The target is a response regulator receiver domain-containing protein from Polaribacter sp. KT25b, with the sequence: MFFYIFIMPKRNKILLIDDNYATNFYHNIIINNLDTSNEVDYCTDGIDALNYLSNKGKYKANDSYPRPDIIFLDLNMPKMNGIEFLEVYKNLSKEQKGEKLIVMLTISLNEKEKTKIKLFQDVIDIENKPITEEYLSKIITT

The starting design is a 63-residue minibinder: MSDSFTPYEQKAIADFLELLQELLEKKKEKNGLDEDEAEKIIREYTLQFLAFLKEQREKEEKQ

Here is the predicted structure of the unmutated complex.
């Protein structure tokens, strides 16, 4: 009985919050290369992501919060940038939040910008895009 | 495909190809992946990405 549980692959629900279709699809390839049982969802702006996490707007028919295991958040998005997203996200309930949130960067941040991001308790790490298989493997296992 | 790709979608295709080529260059160095295999992989993922772009376009038309 317990032996079947140990041999089953760990399944992760991963939310990509990024307006870039090329990067989103590339990360889907990398995630699936590690384990094809992983689920990947996309939100291309911060407002849609908040609605997804909180069962609002087009997601209001859902009976339970999606609660992704991992959120990858791009900072440079139109409409609502990643910092603005984090300001609202921090006020979500524990049942609405993901287990882990990683900020993705296209370019290096200055120290002021890094300090601002580090003040968000929800952020566990900051990593450069594109996310590598090696990095993703570390995040999944920890 | 019913329509040609928009300039935005064309840029997305180019960006994706750049990411994919970089990935395959690393695998060629590590695993000795030959050029014919790399080209097959590029073609296959590119077709999948084109289908993904079409799917995103259709979702946006539904609002």
């Amino acid at each position: 009985m317990f032996f079947y549980i140990f041999i089953m692959p760990k399944r992760n629900k991963i939310l990509l919050i990024d307006d870039n279709y090329a990067t989103n699809f590339y990360h889907n390839i990398i995630i699936n290369n590690l384990d094809t049982s992983n689920e990947v969802d996309y939100c291309t702006d911060g407002i849609d992501a908040l609605n997804y996490l909180s069962n609002k707007g087009k997601y209001k028919a859902n009976d339970s919060y999606p609660r992704p295991d991992i959120i990858f958040l791009d900072l440079n998005m139109p409409k609502m940038n990643g910092i603005e997203f984090l300001e609202v996200y921090k006020n979500l309930s524990k049942e609405q939040k993901g287990e882990k949130l990683i900020v993705m960067l296209t370019i290096s941040l200055n120290e002021k910008e890094k300090t601002k991001i580090k003040l968000f308790q929800d952020v566990i790490d900051i990593e450069n895009k594109p996310i590598t298989e090696e990095y993703l493997s570390k995040i999944i296992t920890t | 495909m019913s329509d040609s790709f928009t300039p935005y979608e064309q840029k997305a295709i180019a960006d994706f190809l750049e990411l994919l080529q970089e990935l395959l260059e690393k695998k060629k160095e590590k695993n000795g992946l030959d050029e014919d295999e790399a080209e097959k992989i590029i073609r296959e993922y590119t077709l999948q990405f084109l289908a993904f772009l079409k799917e995103q376009r259709e979702k946006e038309e539904k609002q």

The site is a largely helical patch of the target, where Tyr21, Ala22, Phe25, Tyr26, Ile29 and Ile30 offer aromatic and aliphatic surface, with Asn20, Pro130 and Glu133 nearby. The binder meets it with two helices, the first presenting residues such as Phe16, Leu19 and Leu23, and the second Tyr45, Phe49, Phe52 and Gln56. Every structure and binding outcome here comes from computation, not experiment.

## Candidate 1

With Ala12Leu and Leu19Met, predicted affinity is higher. Both sit in the first helix. Ala12 only grazes the target's Ala22, whereas leucine packs against it and Tyr21. Met19 keeps leucine's contacts with the target's Tyr26 and Pro130 and adds Ala22 and Thr23. The longer nonpolar side chains probably fill the interface better, though their separate contributions are unknown. This becomes the current lead.

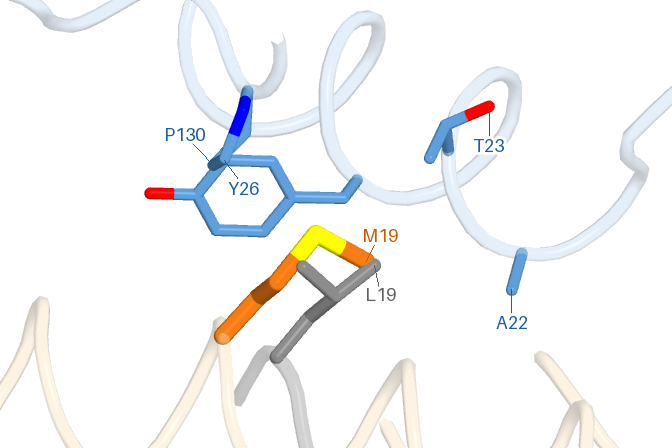
Leu19Met, with the old side chain in gray, the new one in orange and target residues Ala22, Thr23, Tyr26 and Pro130 in blue. In every panel, a dashed line is a polar contact in that particular model; only those that persist from model to model count as bonds in the text.

## Candidate 2

Phe16His and Phe49Met are predicted to destabilize the complex severely. In the lead, Phe16 lies against the target's Phe25, Tyr26 and Ile29, while Phe49, in the second helix, covers Tyr21, Ala22 and Phe25. No reliable binding geometry emerges for the variant. Polar histidine and flexible methionine may be poor replacements on this hydrophobic surface.

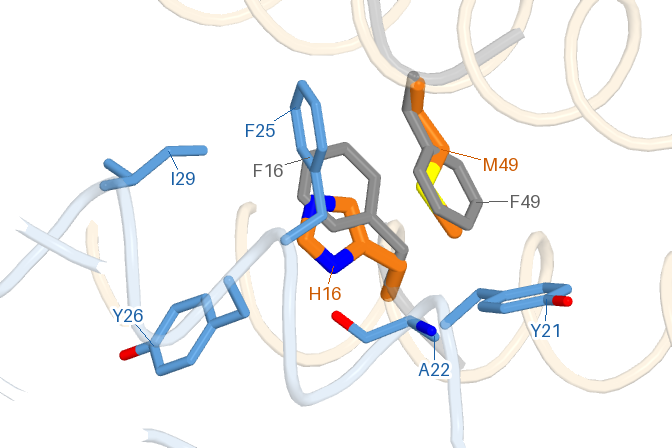
Phe16His and Phe49Met overlaid on the lead's pose, with target Tyr21, Ala22, Phe25, Tyr26 and Ile29.

## Candidate 3

Predicted affinity decreases sharply with Phe49Leu and Glu60Leu. The pair removes the ring at 49 and the carboxylate, late in the second helix, that hydrogen-bonds to the target's Tyr21. Either loss could matter, and the variant cannot be placed on the target with confidence.

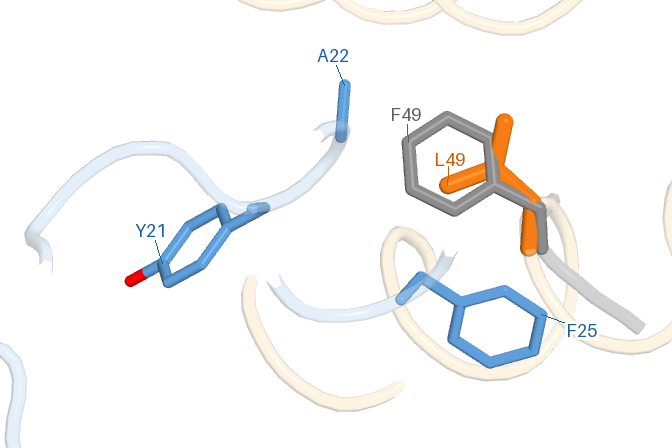
Phe49Leu overlaid on the lead's pose, with target Tyr21, Ala22 and Phe25.

## Candidate 4

For Phe16Val with Glu60Leu, predicted affinity is much lower. Valine touches the target's Ala22 and Phe25 but gives up Tyr26 and Ile29, probably because it is too short. Leu60 forms no lasting contact in place of the hydrogen bond, and the binder's Phe52 loses the target's Phe25.

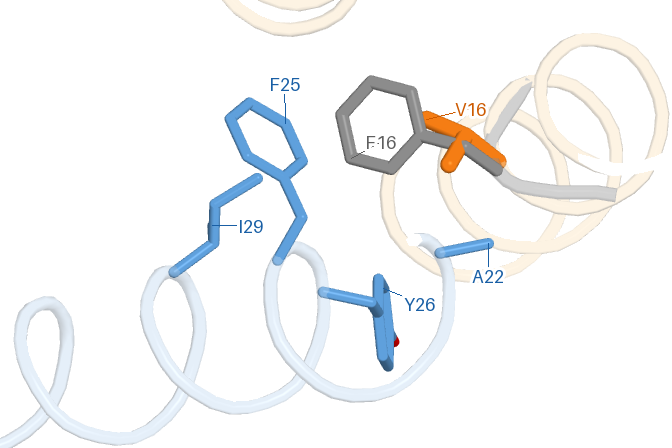
Phe16Val with target Ala22, Phe25, Tyr26 and Ile29.

## Candidate 5

Phe5Leu and Gln48Lys leave predicted affinity about the same. Position 5, in a loop, stays clear of the target. In the second helix, Lys48 rests on the target's Phe25 as glutamine does, plausibly through the methylene groups both possess. The lead is retained.

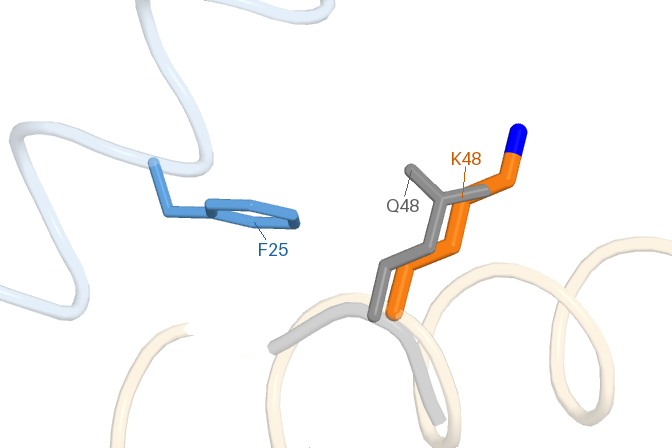
Gln48Lys beside target Phe25.

## Candidate 6

Asp15Glu and Phe16Leu, neighbors in the first helix, are predicted to stabilize the complex. Asp15 merely brushes the target's Ala22, but glutamate, one methylene longer, hydrogen-bonds to Asn20. Leu16 keeps the target's Phe25 and Tyr26 while releasing Ile29. The binder's Leu20 now meets Tyr26, although Gln48 and Leu53 lose their packing.

The hydrogen bond and the repacking are both plausible sources of the gain. The two substitutions join those at 12 and 19 in the current lead.

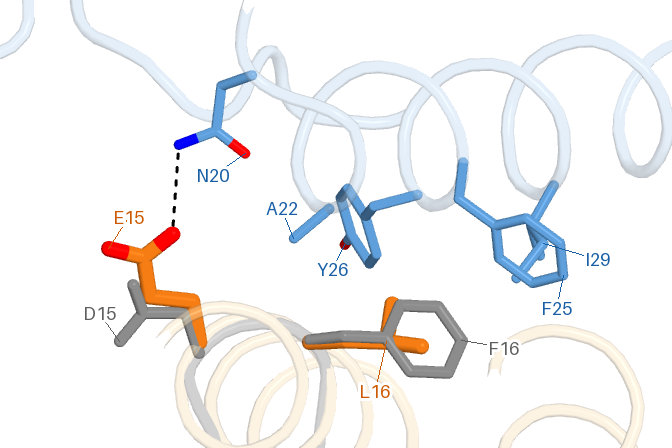
Phe16Leu and Asp15Glu with target Asn20, Ala22, Phe25, Tyr26 and Ile29.

## Candidate 7

Tyr45Phe and Gln56Ala bring a large decrease in predicted affinity. In the lead, Tyr45 packs against the target's Ile29, and Gln56 both lies against Tyr21 and hydrogen-bonds to it. Neither replacement keeps a stable contact, and the binder adopts another pose. Losing the hydroxyl, the amide or both may unsettle the second helix on the target.

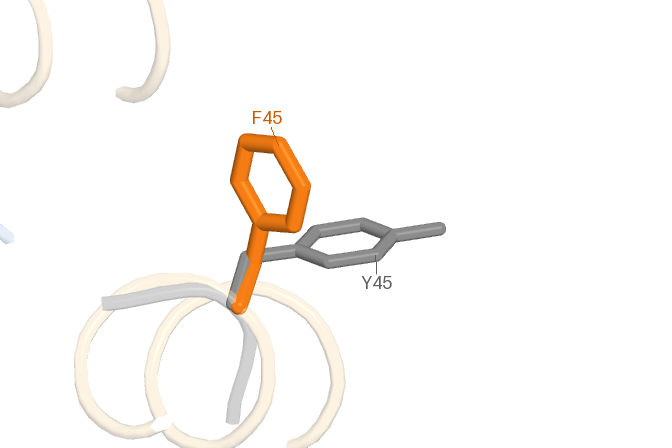
Tyr45Phe, with the old binder overlaid on the new pose and no target residue near enough to draw.

## Candidate 8

Predicted affinity is far lower with Glu22Gly and Phe52Glu. Binder position 22 makes no persistent contact either way, but glycine tends to weaken a helix. Phe52 packs on the target's Tyr21, and Glu52 touches both Tyr21 and Phe25 in a shifted pose, while the binder's Leu12 loses Tyr21. Placing a charge against these rings may cost more than the added contact returns.

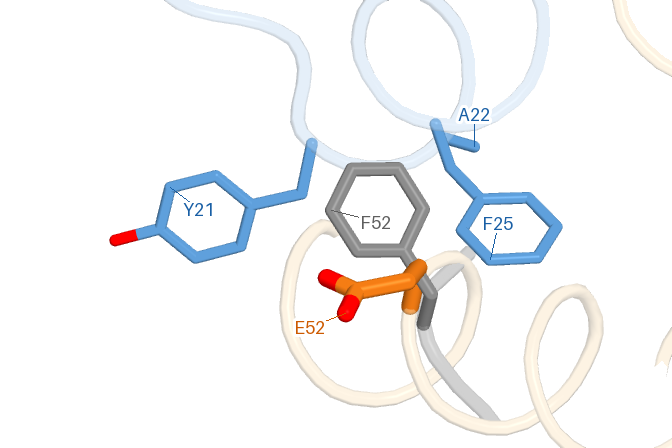
Phe52Glu with target Tyr21, Ala22 and Phe25, the old binder overlaid on the new pose.

## Candidate 9

Leu23Phe with Phe49Leu is predicted to destabilize the complex greatly. Leu23, in the first helix, fits against the target's Tyr26 and Glu133, where a ring could be too bulky. Position 49 again loses its own ring. With no trustworthy pose for the variant, both explanations are tentative.

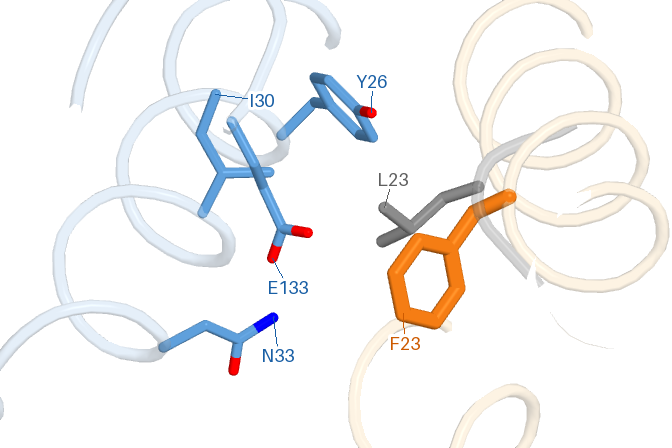
Leu23Phe overlaid on the lead's pose, with target Tyr26, Ile30, Asn33 and Glu133.

## Candidate 10

With Leu12Val and Gln56Trp, predicted affinity decreases steeply. Valine only skims the target's Asn20 and Ala22, where leucine packs on Tyr21 and Ala22. Trp56 preserves both the packing and a hydrogen bond to Tyr21, and the binder's Tyr8 also reaches that ring. The contacts point toward lost reach at 12, but tryptophan's bulk may contribute.

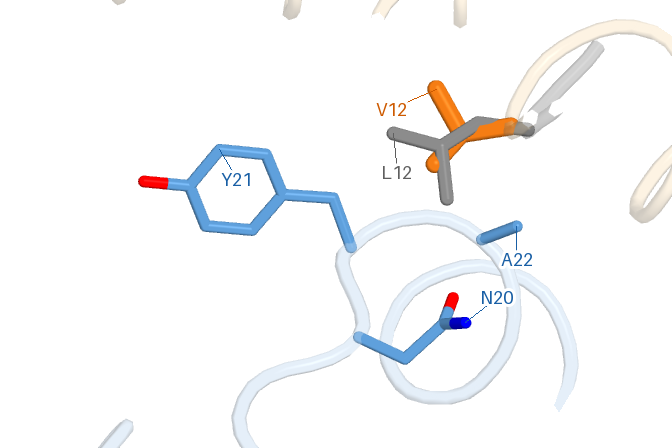
Leu12Val with target Asn20, Tyr21 and Ala22.

## Candidate 11

Tyr45Met and Leu53Phe, both in the second helix, give much lower predicted affinity. The lead's Tyr45 rests on the target's Ile29, while Leu53 hardly reaches Tyr21. The variant has no dependable pose. Methionine may fail to replace tyrosine, or the larger Phe53 may crowd its neighbors.

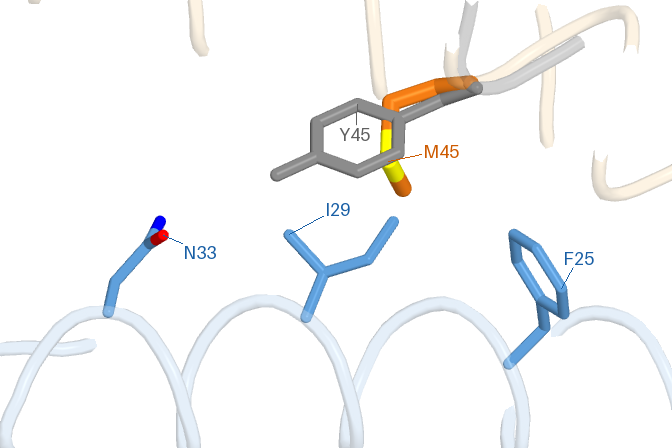
Tyr45Met overlaid on the lead's pose, with target Phe25, Ile29 and Asn33.

## Candidate 12

Leu16Phe and Phe49Met are predicted to destabilize the complex markedly. The restored Phe16 regains the target's Ile29, but the binder's Leu20 loses Tyr26. Met49 keeps the target's Ala22 and Phe25 and drops Tyr21. Since Phe16 also occurs in an earlier lead, suspicion falls more on methionine, though neither change is isolated.

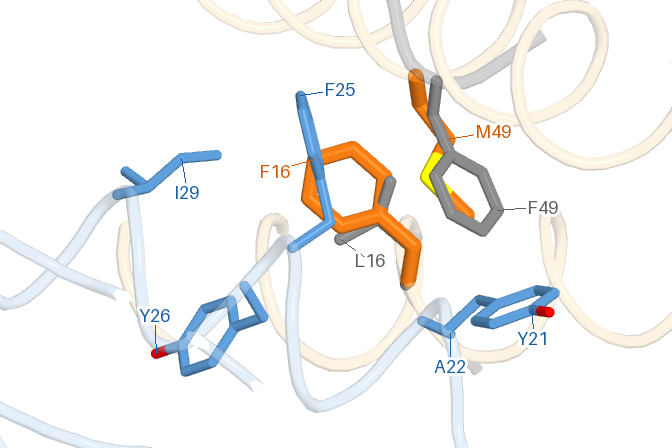
Leu16Phe and Phe49Met with target Tyr21, Ala22, Phe25, Tyr26 and Ile29.

## Candidate 13

Predicted affinity is lower for Ser2Pro with Phe52Ala. Loop position 2 remains off the interface. Ala52 still touches the target's Tyr21, and the binder's Leu53 gains that contact, but Leu12 and Gln56 stop packing there. The large ring at 52 may help organize the side chains around this tyrosine.

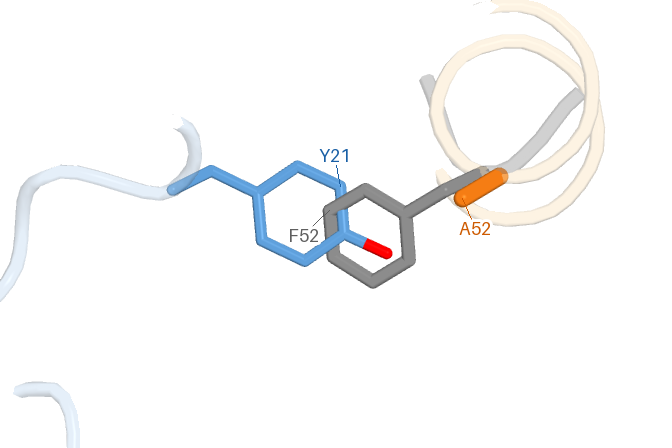
Phe52Ala beside target Tyr21.

## Candidate 14

Glu15Leu and Phe49Arg cause a steep fall in predicted affinity. Leucine cannot make Glu15's hydrogen bond to the target's Asn20, and arginine brings a charge to the position facing Tyr21, Ala22 and Phe25. Either could explain why no convincing pose is found.

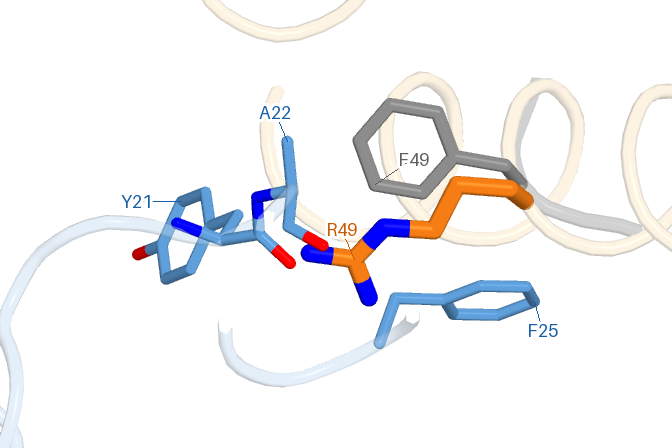
Phe49Arg overlaid on the lead's pose, with target Tyr21, Ala22 and Phe25.

## Candidate 15

With Leu12Tyr and Phe49Leu, predicted affinity decreases. Tyr12 retains leucine's contacts with the target's Tyr21 and Ala22, but Leu49 loses both and holds only Phe25. The binder's Gln48, Phe52 and Leu53 gain contacts with the target's Phe25, Tyr42 and Tyr21, respectively. That rearrangement may partly compensate, as the decline is milder than in the other Leu49 candidates.

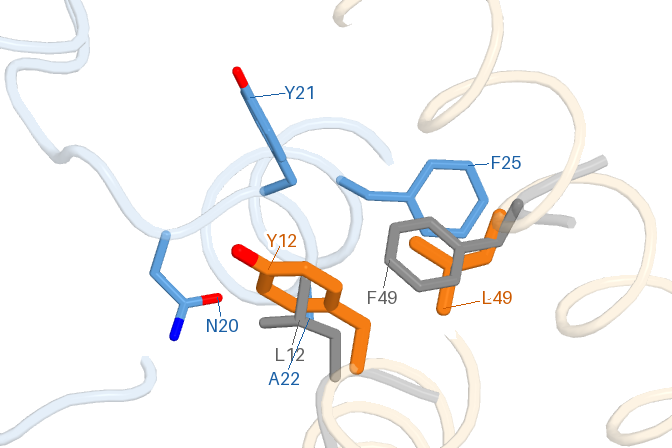
Leu12Tyr and Phe49Leu with target Asn20, Tyr21, Ala22 and Phe25.

## Candidate 16

Predicted affinity is essentially unchanged by Lys11Glu and Leu50Met. Neither helical position engages the target before or after, which probably explains the tolerance. The binder's Leu53 picks up the target's Tyr21 without evident benefit, and the lead stays.

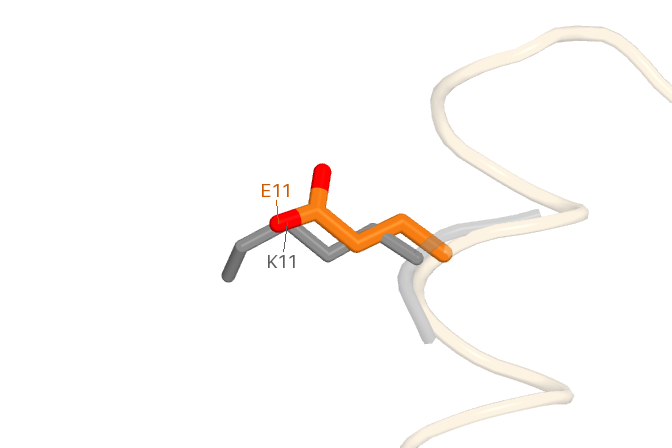
Lys11Glu, with no target residue near enough to draw.

## Candidate 17

Lys30Glu and Glu39Gln have little effect on predicted affinity. One sits in each helix, and both lack sustained target contacts in either form, so these charge changes appear to fall outside the interface. Neither is kept.

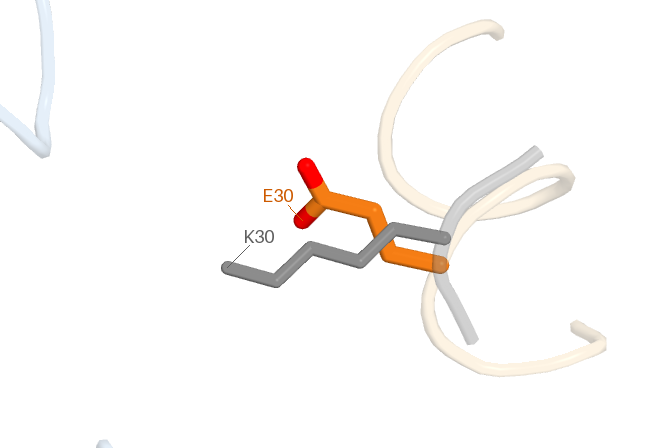
Lys30Glu, with no target residue close enough to show.

## What this target wants

The best design is candidate 6, carrying Ala12Leu, Asp15Glu, Phe16Leu and Leu19Met. Its interface is confidently modelled, and its predicted affinity is far higher than the starting design's.

Final sequence: MSDSFTPYEQKLIAELLEMLQELLEKKKEKNGLDEDEAEKIIREYTLQFLAFLKEQREKEEKQ

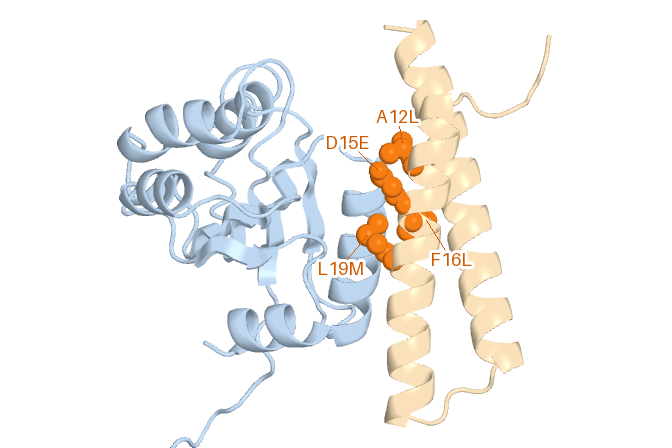
The final complex, with the target in pale blue, the binder in pale orange and the substituted side chains as orange spheres.

On the binder's first helix, the predictions favor nonpolar side chains with enough reach: Leu12 against the target's Tyr21 and Ala22, Leu16 against Phe25 and Tyr26, and Met19, Leu20 and Leu23 around Tyr26. Polar partners flank this patch, with the binder's Glu15 hydrogen-bonding to Asn20 and its Lys27 forming a salt bridge with Glu133.

On the second helix, they favor aromatics: Tyr45 on the target's Ile29, Phe49 across Tyr21, Ala22 and Phe25, and Phe52 on Tyr21, with the binder's Gln56 hydrogen-bonding to that tyrosine. Phe49 has the most consistent support, since every candidate replacing it has lower predicted affinity.

The predictions argue against valine at 12 or 16, histidine at 16, added bulk at 23, leucine at 60, charge at 49 or 52, and loss of the second helix's aromatic residues. Because all substitutions come in pairs, each warning about a single position remains an inference.